The target, a secreted protein from Actinomycetes or possibly one domain of it: MRGRLVIAAAALTMALTPGAAWAAQDGDDRTTGSHRPETSVSREDPRTDEGVPGYELVTLPNKNVPNFQRRTVYCPEGKKAIGGGAEARGNDAILVGSFPTDDGRGWIGLGRQTTTDNVGISVFVICAYV

The starting design, a 74-residue minibinder: GPDYENLTLEDILEIIEEYGVEISDSDLALVEKHLPEFIKQFKMFLKNNAGNDDLDRQMKRFMQIELRIMRALQ

The site combines target strands, bearing residues such as I94, V96, F99 and R112, with loops bearing N67, F68, R70 and D117. At the start, the binder's helix 2 lies along the loops, while helix 3 reaches the strands.

Structures and outcomes here are all inferred by computation, and none is measured. Each variant carries one edit to the binder and is compared with the reference, the best design so far.

With N48Y, the predicted hold of the binder on the target tightens greatly. In helix 2, N48 lies against the target's F68 and Q69 and hydrogen bonds to the backbone of its N67. Tyrosine gives up that bond but also covers the target's P66, which the binder's M44 now reaches too as the pose shifts. Aromatic rings sit well against proline, so the broader nonpolar contact probably outweighs the lost bond. This variant becomes the reference.

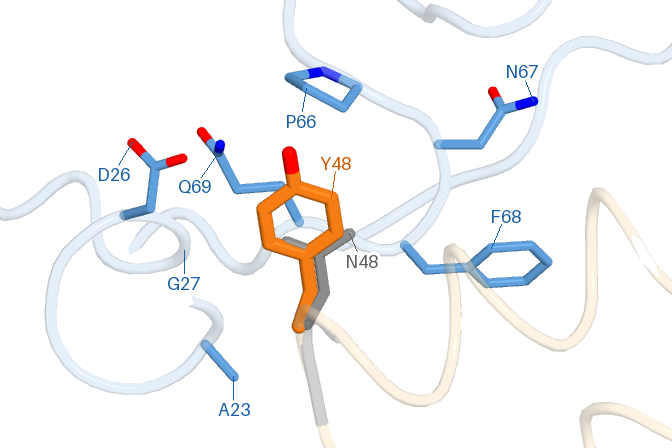
N48Y beside target P66, N67, F68 and Q69, with the old binder laid onto the new pose, the old side chain gray, the new one orange and target residues blue. These views use one predicted model apiece and draw its polar contacts as dashes; the discussion ignores those that don't recur across predictions.

The N52E variant's predicted affinity is higher than that of the reference. Both side chains rest against the target's R70 from the loop after helix 2. A negative charge near arginine plausibly helps, although no salt bridge appears. The pose also shifts, bringing the binder's E66 snugly against the target's R112, so the gain may not be wholly local. N52E is carried forward.

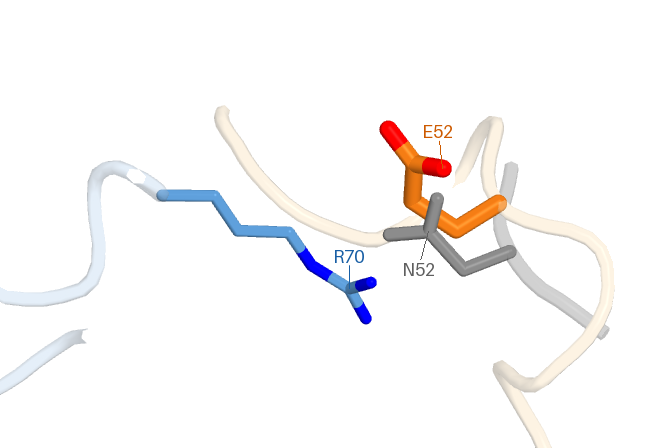
N52E beside target R70.

If I16M is tested, it is expected to come out about level with the reference. Neither side chain at this helix 1 position keeps in touch with the target, so exchanging one hydrophobic residue for another offers the interface little. The edit is set aside.

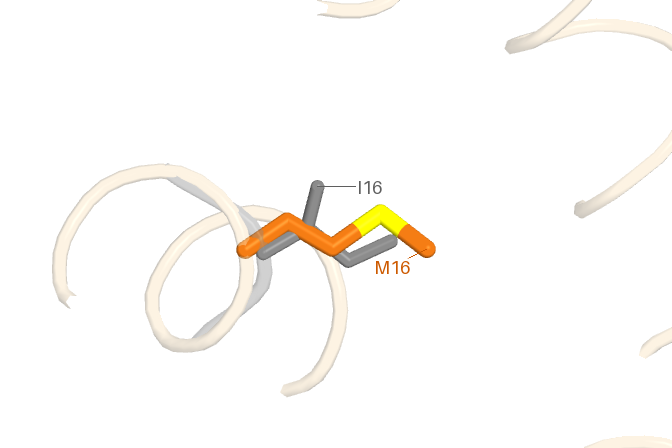
I16M, with the old binder laid onto the new pose and no target residue close enough to draw.

Following Y4K, the target is predicted to be bound about as well as by the reference. In the starting design, this loop tyrosine touches the target's A8 and A11, but in the reference it has no lasting partner. Lysine finds none either, despite a shift in pose, and Y4 stays.

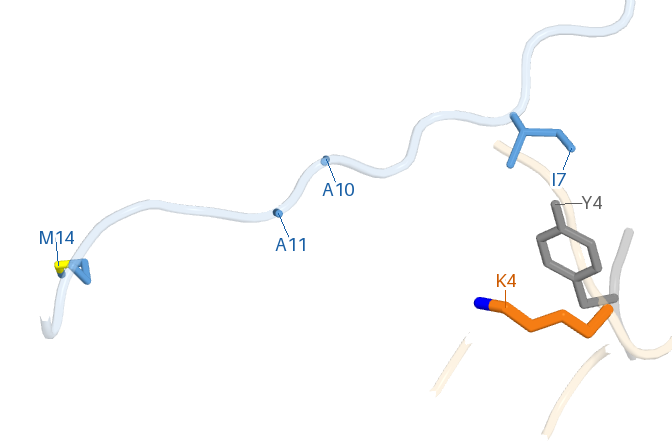
Y4K near target I7, A10, A11 and M14.

With E37D, the modelled hold on the target loosens. In the reference, E37 of helix 2 forms a salt bridge with the target's R112, though it also sits near the like-charged D117. Aspartate, one carbon shorter, reaches neither. The binder's M44 gains contact with target F68, but its Q41 loses hydrogen bonds to target N67 and D117. The weakened polar network is the likely cost, and E37 is retained.

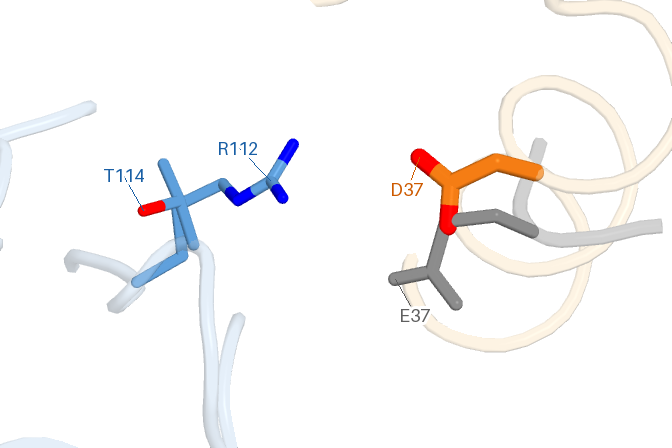
E37D near target R112 and T114.

The E18A variant's computed affinity is about the same as the reference's. E18, in helix 1, has no consistent contact with the target. In a shifted pose, alanine just grazes the target's G3 and R4, apparently too lightly to matter. The reference stands.

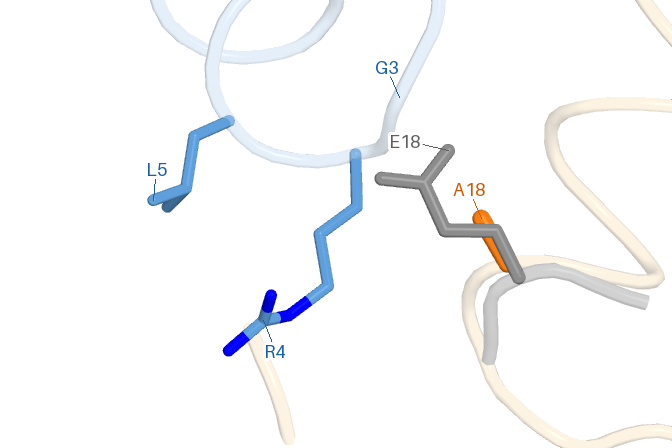
E18A near target G3, R4 and L5.

If I69T is tested, it is expected to fall behind the reference. I69, in helix 3, nestles against the target's I94 and R112. The smaller, more polar threonine leaves both and touches target T114 instead. The binder's I65 picks up contact with I94, but this seems not to replace the lost hydrophobic cover. Isoleucine stays.

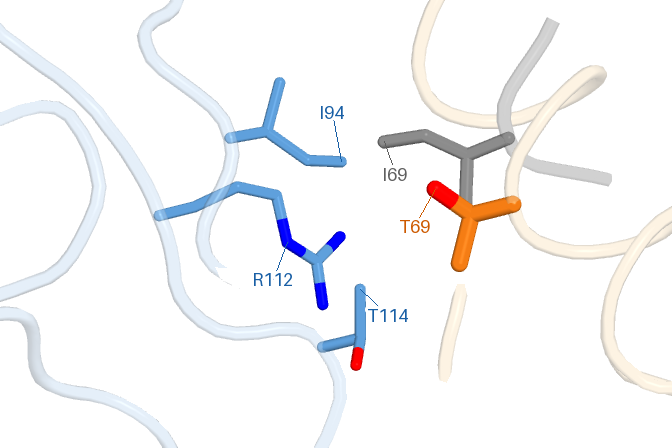
I69T beside target I94, R112 and T114.

Following E18D, the target should be bound, by prediction, about as well as before. The pose shifts, and aspartate hydrogen bonds to the backbone of the target's R4, where glutamate has no regular partner. An exposed hydrogen bond competes with water, which may be why it adds nothing evident. The edit is not kept.

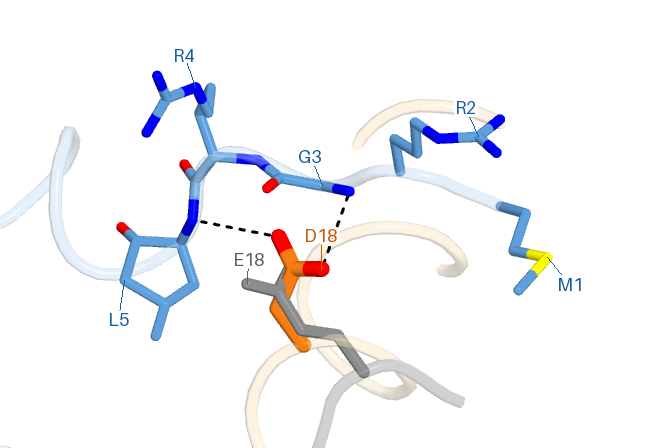
E18D near target M1, R2, G3, R4 and L5.

With E18F, the predicted hold is essentially unchanged. The pose moves again, and the ring settles against the target's L5 and A9, contacts that glutamate lacks. Small, acidic and aromatic replacements thus fare alike, suggesting that touching the target's N-terminal stretch from here contributes little. E18 remains.

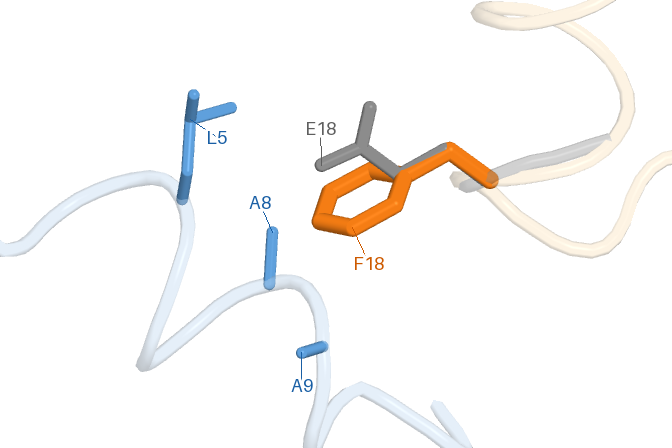
E18F near target L5, A8 and A9, with the old binder laid onto the new pose.

The Y19R variant's modelled affinity roughly matches the reference's. Neither tyrosine nor arginine engages the target from this helix 1 position, so the added charge has no partner across the interface. The reference is unchanged.

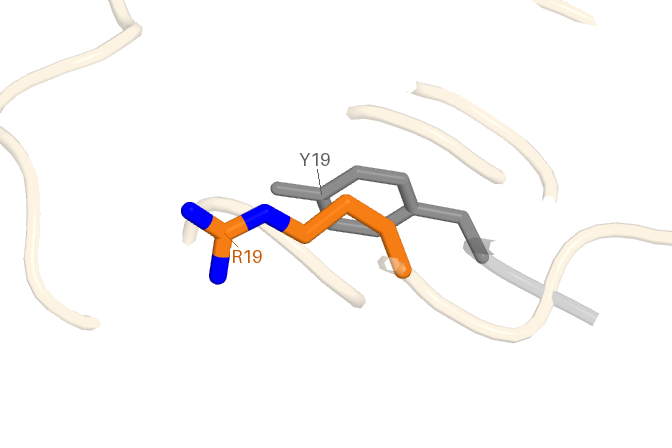
Y19R, with the old binder laid onto the new pose and no target residue within drawing range.

If F45Q is tested, it is predicted to trail the reference. F45, in helix 2, lies against the target's F68. Glutamine still touches that ring, while the binder's E66 loses its close fit with target R112. A polar amide is probably a poorer partner for F68 than another aromatic ring: keeping a contact need not preserve its quality. F45 is retained.

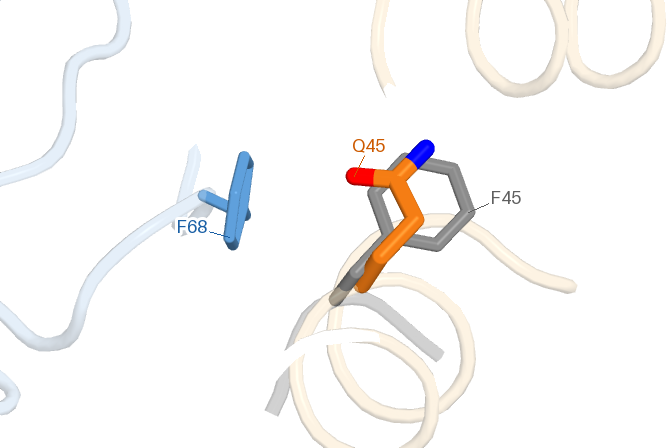
F45Q beside target F68.

Following Q58M, the target is predicted to be bound better than by the reference. In helix 3, Q58 touches the target's F99, whereas methionine reaches both F99 and L110. A flexible, nonpolar side chain plausibly suits these hydrophobic strand residues better than an amide does. Elsewhere, binder R61 gains a hydrogen bond to the backbone of target L95, binder K40 closes against target D117, and binder I65 meets target I94, although binder E66 fits less closely against target R112. This variant becomes the reference.

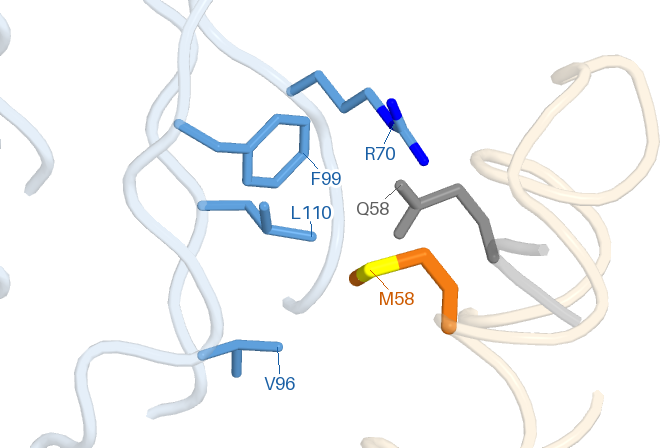
Q58M among target R70, V96, F99 and L110.

With M44H, the computed hold loosens. From helix 2, M44 stretches across the target's P66, N67 and D117. Histidine only brushes N67, F68 and D117, and leaves P66. Its stiffer, more polar ring probably cannot follow this surface as methionine does. A new hydrogen bond from binder E14 to the backbone of target G3 does not make up the difference, and M44 stays.

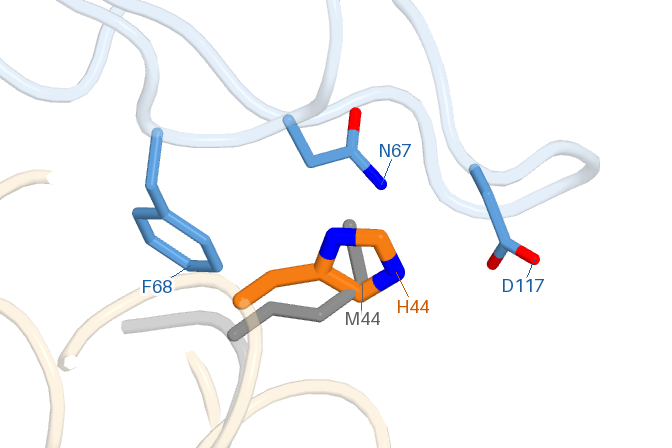
M44H beside target N67, F68 and D117.

The E66K variant's predicted affinity is far lower than the reference's. E66, in helix 3, forms a salt bridge with the target's R112. Lysine would remove that attraction and set one positive charge against another. This is a likely explanation, but the variant cannot be placed reliably on the target, so its contacts are unknown. E66 is retained.

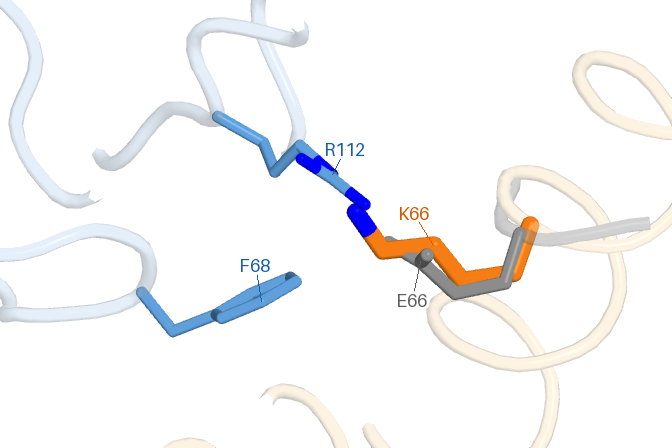
E66K near target F68 and R112, with the variant laid onto the earlier design's pose.

If F45R is tested, it is expected to land far behind the reference. The edit replaces the ring resting on the target's F68 with a long, charged side chain, and no trustworthy arrangement of the complex emerges. Together with F45Q, this suggests that the position needs a nonpolar surface and tolerates a positive charge even less than an amide. F45 stays.

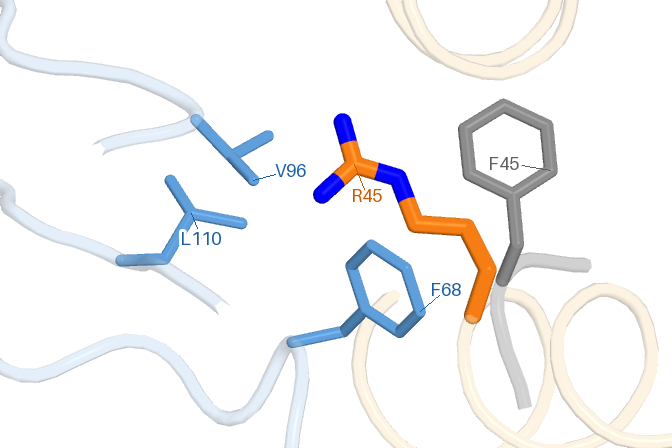
F45R near target F68, V96 and L110.

Following L46F, the target is modelled as bound about as well as by the reference. Although position 46 neighbours F45 in helix 2, neither leucine nor phenylalanine there holds a contact with the target. Binder E37 regains a salt bridge with target R112 that the current reference lacks, without evident benefit. The edit is dropped.

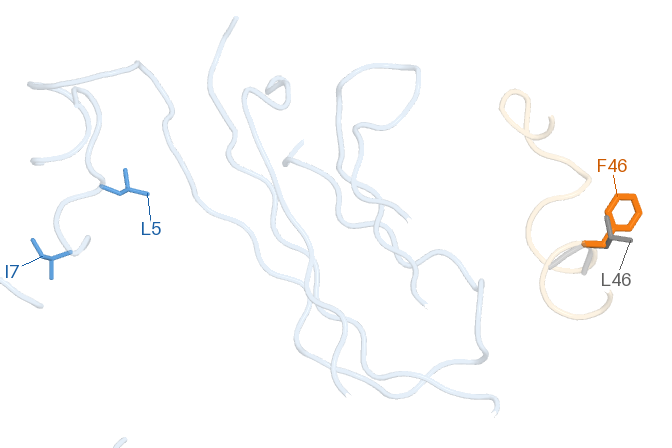
L46F near target L5 and I7.

With I15F, the predicted hold stays about the same. Both side chains, in helix 1, remain clear of any stable target contact. Binder K40 loses its close fit against target D117, apparently at little cost. The reference stands.

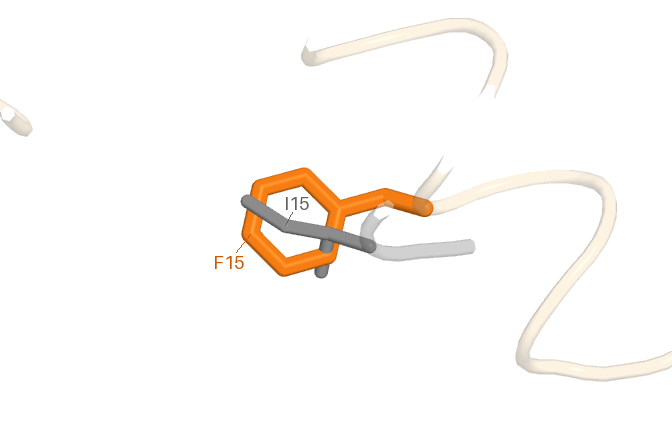
I15F, with the old binder laid onto the new pose and no target residue near enough to show.

The best design overall carries N48Y, N52E and Q58M. It is predicted to bind far better than the starting design, and its modelled interface is confident.

Its sequence: GPDYENLTLEDILEIIEEYGVEISDSDLALVEKHLPEFIKQFKMFLKYNAGEDDLDRMMKRFMQIELRIMRALQ

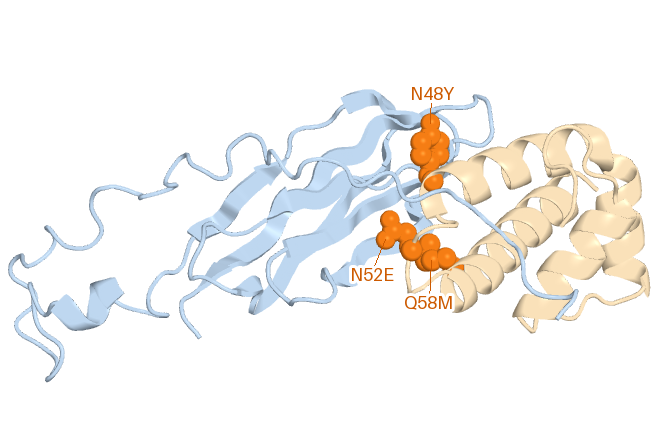
The whole final complex, with the target pale blue, the binder pale orange and the side chains that differ from the start as orange spheres.

The predictions favor a binder that covers this target's exposed nonpolar residues using helices 2 and 3. In helix 2, that means tyrosine at 48 over target P66, F68 and Q69, phenylalanine at 45 against F68, and a flexible methionine at 44 across P66, N67 and D117. In helix 3, it means methionine at 58 against target F99 and L110, and isoleucine at 69 against I94 and R112. The binder's F62 and I65 extend this cover, though neither is tested by an edit.

Around that core, the predictions favor acidic residues facing the target's arginines: glutamate at 66 for R112, and glutamate at 52 beside R70, which the binder's D54 also pairs with. At 37, glutamate is preferred to aspartate, even though its own salt bridge comes and goes, perhaps because it helps preserve the hydrogen bonds from binder Q41 to target N67 and D117.

Above all, the predictions argue against a positive charge at binder position 45 or 66, and then against the more polar replacements tried at 44, 45 and 69. Edits at 4, 15, 16, 18, 19 and 46 make little computed difference, even where they add a contact with the target's N-terminal stretch.